Designing a minibinder against the chaperone Skp

The target is the bacterial molecular chaperone Skp.

Target sequence: MSKVKTVFITTLFFFFSVASLYAEDVVKIGIVDLQKIFEESSAGKLVRSEINKKGKEMEADLKSKGGEIEELKKKLEREAAVMSREQRETKEREIEIKILDIKRLKGRYNDELLKLQNTKLESMKKDIFDVVQDMGKKGGYLLIIEKLGVLYSPNTIDVTEELIKQYNDRFAKQ

Starting binder sequence: PSLTTILQTIVSKIIRRIGSRIKERLKELLRERGVSSELAEIVEDEFDDAVRQFEFKANAKILILL

This is the structural model for those sequences.
């Protein structure tokens, strides 16, 4: 073989070896829409359902107590003509106290709903971040980026649906 | 409390205050249009659900940003 053929074959082998190394070291980057996971996961749907159920129960209780006050007002109107001034004023004060109690109760219910929601969201955040960590490690990801920080990417690197599936599977085992 | 919790509290209170004002106007409109009490209750319940859903989305966004 001529020296030219040997150098050519050696150069091709080096180039092929370098190209093979680059092909094996493909950087894997994922994009995730965390908002979508909060909203569309089984856990997220359950939290919304629980908050709605609790909210409806609280509204029903407030309605019932408001109805009791309306009955007291009607009774006072019917009986006012046969009551002393002192009896009437005592009943009016009683009704006013009950109105203030309902206003306080409404405030307390709102605070309870807020606390429940934020506690559940915080728990979901911890669980979602754990699933992201596990998927990133097992899938050989260099980096998984939240979609808000990304101006452009191909849809093929969006791992949101896979994360929802893995999060739903973890939630089902709890 | 954390900065996240403080901001979520403020945002939730604003959303609920605005939602309450809109709901009272909605109830007036339903009554003025002669909507049955049964249908009006369904519409009001769906409005409450929508407000709670919007609040959930807003508070989830706060957790993502902070």
């Amino acid at each position: 073989m001529s020296k030219v053929k040997t150098v050519f074959i050696t150069t091709l082998f080096f180039f092929f070896s370098v190209a093979s190394l680059y092909a094996e070291d493909v950087v894997k980057i994922g994009i995730v829409d965390l908002q979508k996971i909060f909203e569309e996961s089984s856990a997220g749907k359950l939290v919304r359902s629980e908050i709605n159920k609790k909210g409806k129960e609280m509204e029903a209780d407030l309605k019932s107590k408001g109805g009791e006050i309306e009955e007291l007002k009607k009774k006072l109107e019917r009986e006012a003509a046969v009551m002393s001034r002192e009896q009437r004023e005592t009943k009016e004060r009683e009704i006013e106290i009950k109105i203030l109690d309902i206003k306080r109760l409404k405030g307390r219910y709102n605070d309870e709903l807020l606390k429940l929601q934020n506690t559940k969201l915080e728990s979901m955040k911890k669980d979602i971040f754990d699933v992201v960590q596990d998927m990133g490690k097992k899938g050989g990801y260099l980096l998984i980026i939240e979609k808000l920080g990304v101006l452009y990417s191909p849809n093929t690197i969006d791992v949101t649906e896979e994360l929802i599936k893995q999060y739903n599977d973890r939630f089902a085992k709890q | 409390p954390s900065l996240t919790t403080i901001l979520q509290t403020i945002v939730s209170k604003i959303i609920r205050r605005i939602g309450s004002r809109i709901k009272e106007r909605l109830k007036e409109l339903l009554r003025e249009r002669g909507v049955s009490s049964e249908l009006a209750e369904i519409v009001e319940d769906e409005f409450d659900d929508a407000v709670r859903q919007f609040e959930f989305k807003a508070n989830a966004k706060i957790l993502i940003l902070l």

All structures and effects on binding described here are computed rather than measured.

We begin with Asp49Ser, in the binder's second helix, and this candidate ranks higher than the starting design. The aspartate only grazes the target's Asn52, whereas the serine makes a hydrogen bond to it. A small, neutral hydroxyl seems to suit this polar spot, and Ser49 enters the parent sequence, the best design so far.

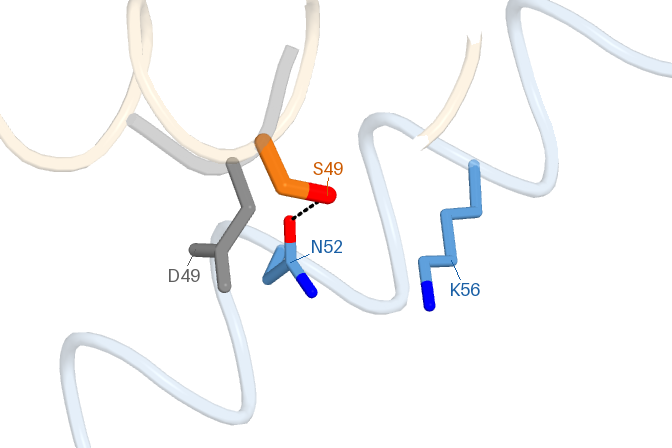
Asp49Ser beside the target's Asn52 and Lys56, with the old side chain gray, the new one orange and target residues blue. The close-ups each come from a single predicted structure, whose polar contacts are dashed; some don't hold up in repeat predictions, and the text doesn't count them.

The next candidate combines Asp45Glu and Phe56Arg, and is predicted to weaken binding greatly. In the parent, Asp45 forms a salt bridge with the target's Lys63, while Phe56 lies against its Val47, Arg48, Gln117 and Leu121. The variant has no reliable bound pose. A charge in that largely greasy site is the likelier cause, though the changes are not separated. We keep neither.

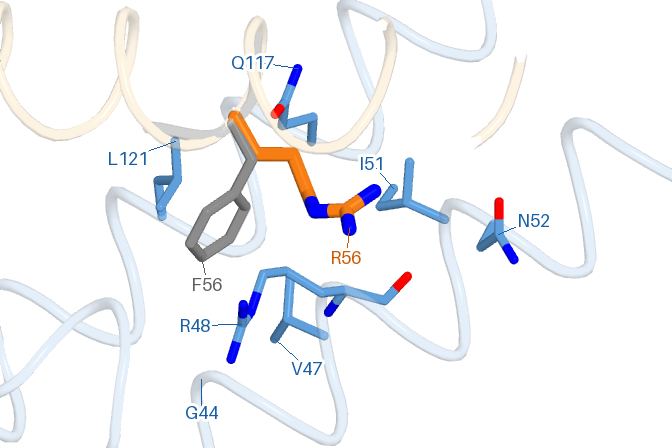
Phe56Arg overlaid on the parent's pose, near the target's Val47, Arg48, Gln117 and Leu121.

Gln8Asn with Ser49His ranks lower and is dropped. Gln8, in the first helix, hydrogen bonds to the target's Asn118, which the shorter asparagine hardly reaches. His49 keeps the bond to the target's Asn52, while the backbone of binder Phe56 loses its bond to target Gln117. The shorter reach at position 8 may be responsible.

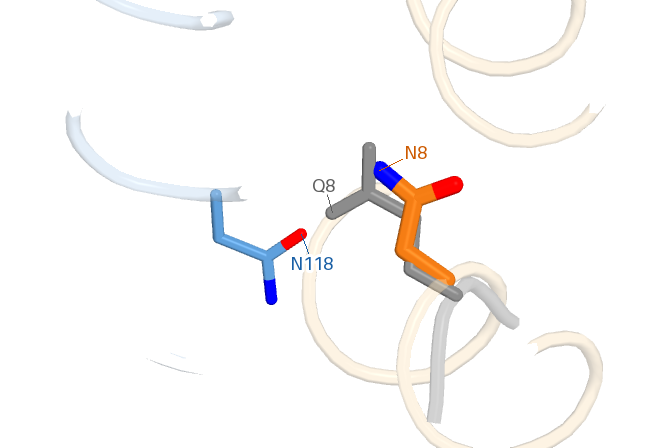
Gln8Asn beside the target's Asn118.

Gln8Met is predicted to boost binding. Methionine gives up the hydrogen bond to the target's Asn118, but rests against that residue and extends to Leu121. Binder Thr5 and Glu55 also gain hydrogen bonds, to target Glu122 and Gln117 respectively. A long, nonpolar side chain apparently fits well here, and Met8 is carried forward.

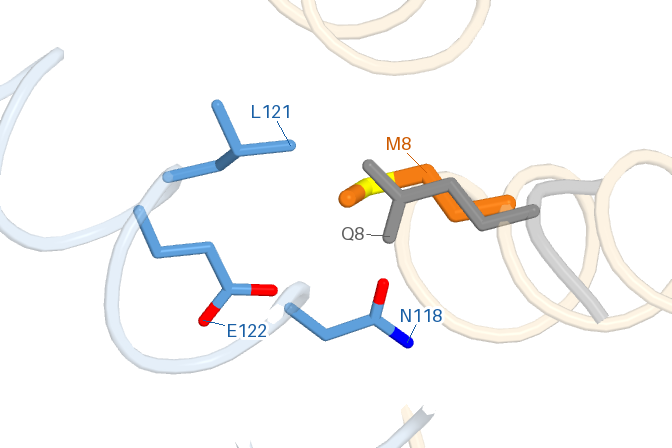
Gln8Met with the target's Asn118, Leu121 and Glu122.

Leu66Phe, at the binder's tail, ranks about level with the parent sequence. Either side chain merely brushes the target's Lys125, so the ring finds nothing new to hold. Leu66 stays.

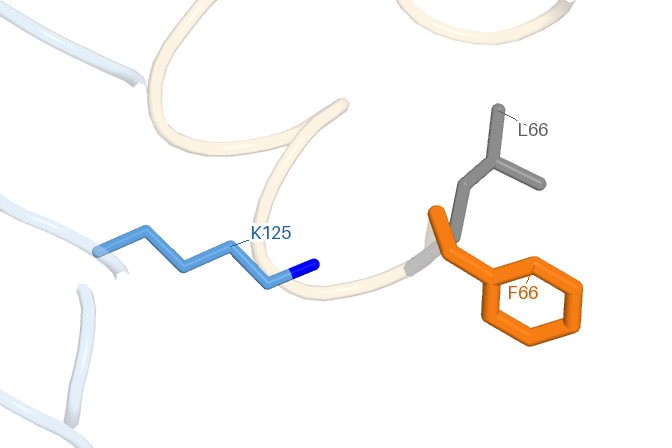
Leu66Phe near the target's Lys125.

Glu41Ile, in the second helix, is predicted to be harmless, with no real gain. It trades a salt bridge to the target's Lys63 for a glancing contact, which suggests that this charge pair contributes little. The parent keeps Glu41.

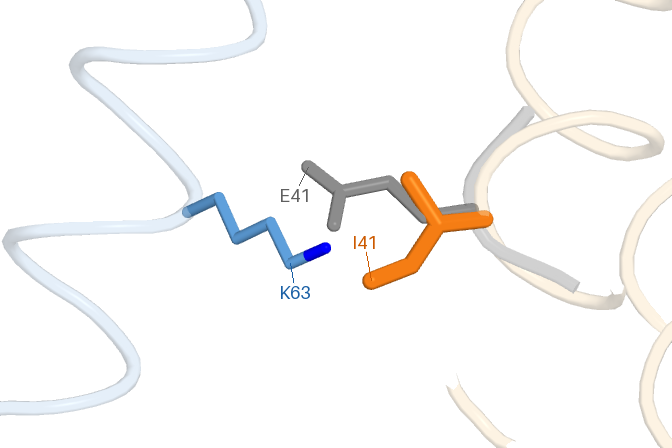
Glu41Ile near the target's Lys63.

Together, Met8His and Phe56Asn are expected to hurt badly, and both are discarded. The parent's Met8 touches the target's Asn118 and Leu121, and its Phe56 nestles among Phe38, Gly44, Val47, Arg48 and Leu121. With both made more polar, no convincing complex emerges. Lost nonpolar packing is a plausible reason, but we cannot divide the blame.

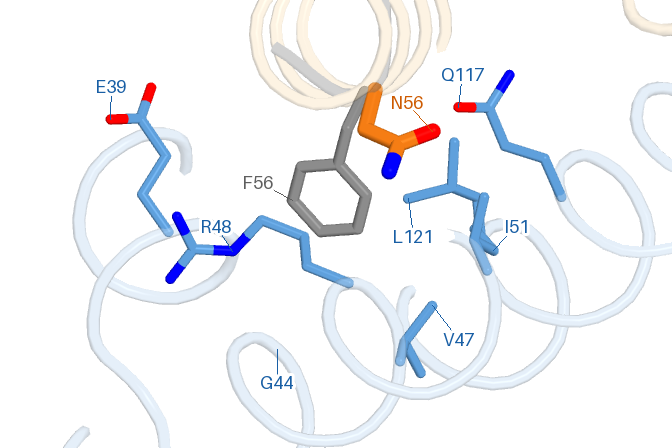
Phe56Asn overlaid on the parent's pose, among the target's Gly44, Val47, Arg48 and Leu121.

Now take Arg16Tyr with Glu55Val, one change in each helix, which leaves the ranking essentially unchanged. Tyr16 leans on the target's Leu114, as the arginine does, but lacks its hydrogen bond to the backbone of Asn110. Val55 gives up the glutamate's bond to target Gln117. Packing gained by binder Lys13 and Phe56 may offset these losses. The parent remains as it is.

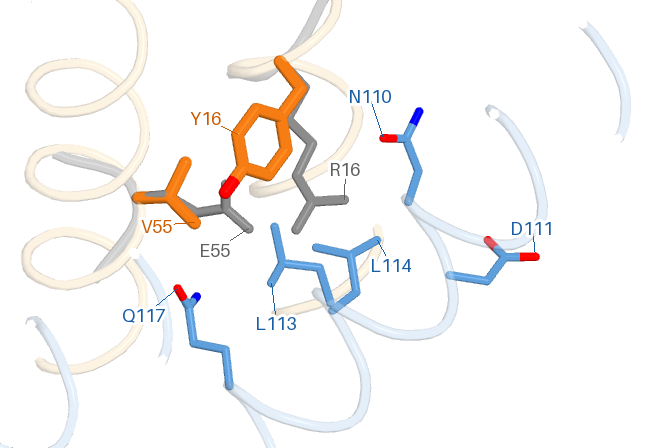
Arg16Tyr and Glu55Val with the target's Asn110, Leu114 and Gln117.

Phe56Leu with Lys57Trp ranks far lower. The binder shifts, and Leu56 ends up against the target's Leu113, Leu114 and Gln117, away from the phenylalanine's site. Lys57 contacts the target's Glu39 and bonds through its backbone to Gln35, whereas Trp57 finds no stable partner. Nonpolar character alone may not be enough at position 56, although the tryptophan could also cause the shift. Neither is kept.

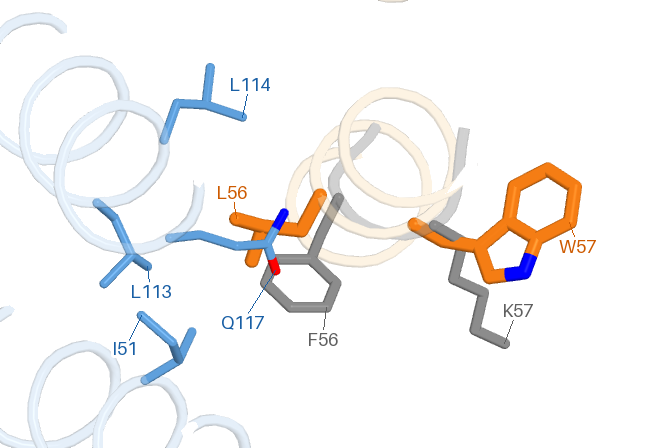
Phe56Leu and Lys57Trp, with the old binder overlaid on the new pose, near the target's Leu113, Leu114 and Gln117.

Ala60Gly removes just a methyl group, and is predicted to diminish binding sharply. That methyl sits against the target's Phe38, and without it the binder has no dependable pose. Glycine probably both leaves a gap and loosens the second helix, so Ala60 stays.

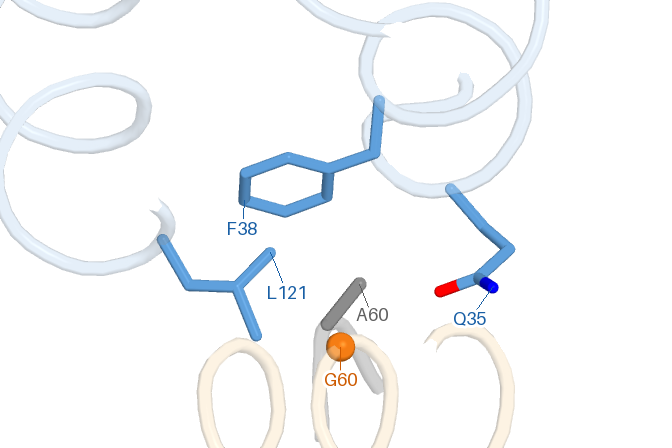
Ala60Gly with the target's Gln35, Phe38 and Leu121.

Thr5Lys, early in the first helix, is expected neither to help nor to hurt. Threonine hydrogen bonds to the target's Glu122. Lysine could in principle form a salt bridge there, but in the model it only skims the glutamate. We retain Thr5.

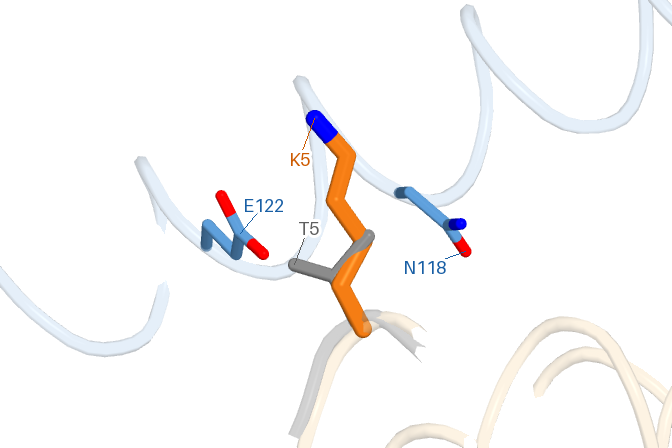
Thr5Lys near the target's Asn118 and Glu122.

The candidate carrying Phe56Arg and Leu63Ile ranks far below the parent sequence and is set aside. Binder Leu63 normally fits against the target's Phe38, Leu121, Glu122 and Lys125, so both changes disturb the same nonpolar patch, and no reliable pose remains. Arginine at 56 is again the suspect, leaving the isoleucine's own effect unknown.

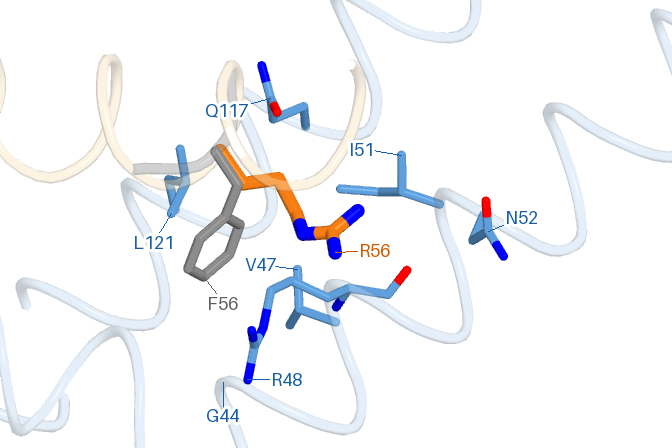
Phe56Arg overlaid on the parent's pose, facing the target's Gly44, Val47, Arg48 and Leu121.

Phe56Lys, on its own, is predicted to be very harmful. Once more there is no trustworthy pose, and this time a single change accounts for it. A flexible, charged chain presumably cannot replace a broad ring between the target's Phe38, Val47 and Leu121, especially beside the positive Arg48. Phe56 remains.

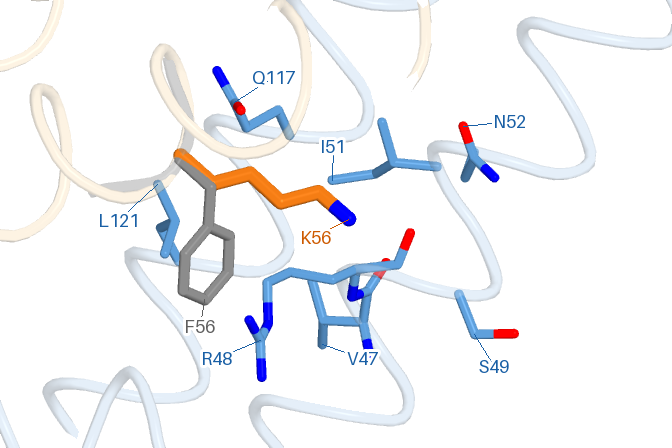
Phe56Lys overlaid on the parent's pose, near the target's Val47, Arg48 and Leu121.

With Lys61Arg, in the second helix, predicted binding is about the same. Both residues hydrogen bond to the target's Gln35 through the backbone, which may be why the side chain swap matters so little. The parent keeps its lysine.

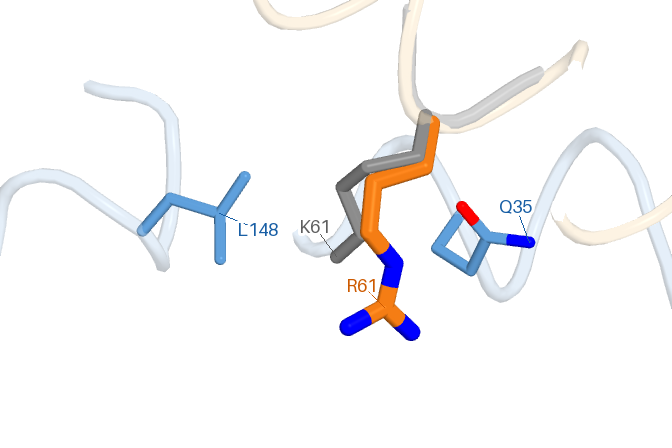
Lys61Arg near the target's Gln35 and Leu148.

Glu55Leu ranks alongside the parent and is not adopted. The hydrogen bond to the target's Gln117 goes, and leucine makes only slight contact in its place. As with the earlier valine, that bond appears dispensable.

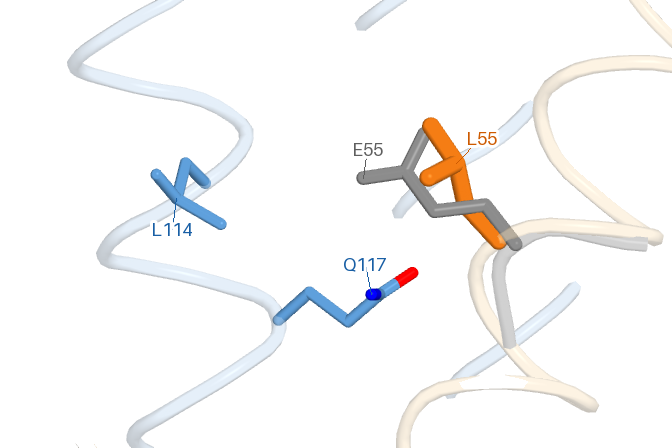
Glu55Leu near the target's Leu114 and Gln117.

Asp48Ser with Asn59Val, both in the second helix, is predicted to strengthen binding. Binder Asp48 sits close to the like charge of target Glu59, and serine turns that repulsion into a hydrogen bond. Binder Asn59 hardly engages the target, whereas valine settles against Leu121. Target Glu59 also gains a salt bridge with binder Lys23, though binder Asp45 now lies near it. Either change could supply the benefit, and both join the parent sequence.

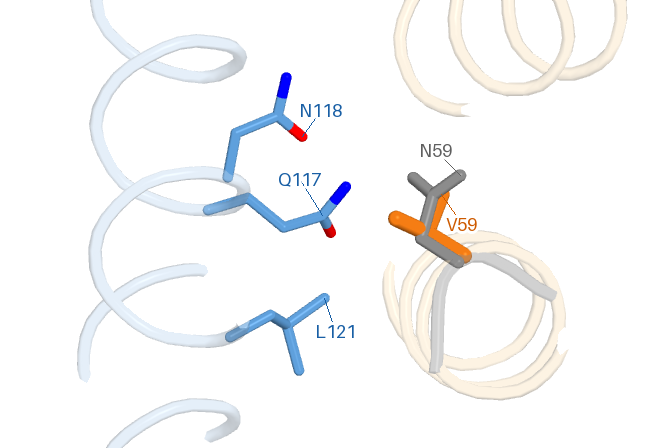
Asn59Val with the target's Gln117, Asn118 and Leu121.

On this parent we revisit Arg16Tyr with Glu55Val, and the pair is expected to help. Locally the picture is familiar: Tyr16 rests on the target's Leu114, and the hydrogen bonds to Asn110 and Gln117 disappear. Elsewhere, binder Phe56 regains contact with target Phe38, and binder Arg52 meets target Ile51. That packing may explain the gain, and the contrast with the earlier attempt suggests that the pair's value depends on the surrounding sequence. Both changes are kept.

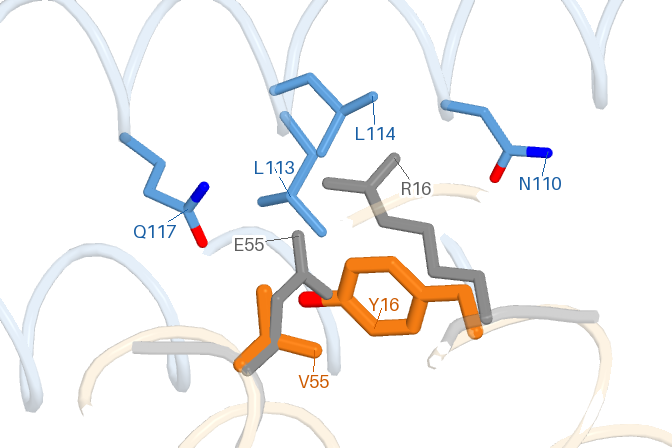
Arg16Tyr and Glu55Val beside the target's Asn110, Leu113, Leu114 and Gln117.

This candidate is the best overall. It carries Gln8Met, Arg16Tyr, Asp48Ser, Asp49Ser, Glu55Val and Asn59Val, ranks far higher than the starting design, and has a confidently predicted interface.

Final binder sequence: PSLTTILMTIVSKIIYRIGSRIKERLKELLRERGVSSELAEIVEDEFSSAVRQFVFKAVAKILILL

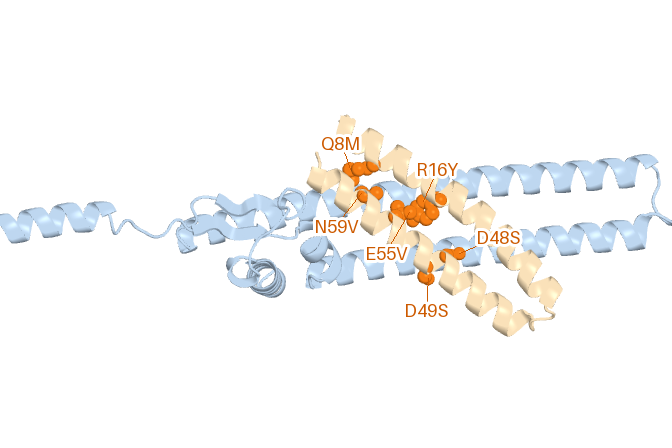
The final complex, with the target pale blue, the binder pale orange and side chains that differ from the start as orange spheres.

So what does Skp want from a binder? The predictions favor a nonpolar face on the second helix, covering the target's Phe38, Val47 and Leu121. It needs phenylalanine at binder position 56 and alanine at 60, with Val59, Leu63 and Ile64 packing alongside, though those three are not tested individually. On the first helix, they favor a long, nonpolar methionine at 8 against the target's Asn118, and accommodate tyrosine at 16 against Leu114 when paired with Val55.

Around that core, the predictions favor small, neutral hydrogen bonders over aspartate, with Ser49 facing the target's Asn52 and, less certainly, Ser48 facing its Glu59. Binder positions 5, 41, 55, 61 and 66 tolerate the substitutions tried. The things to avoid are glycine at 60, probably an acid at 48, and replacing the ring at 56, since every candidate without it ranks far lower.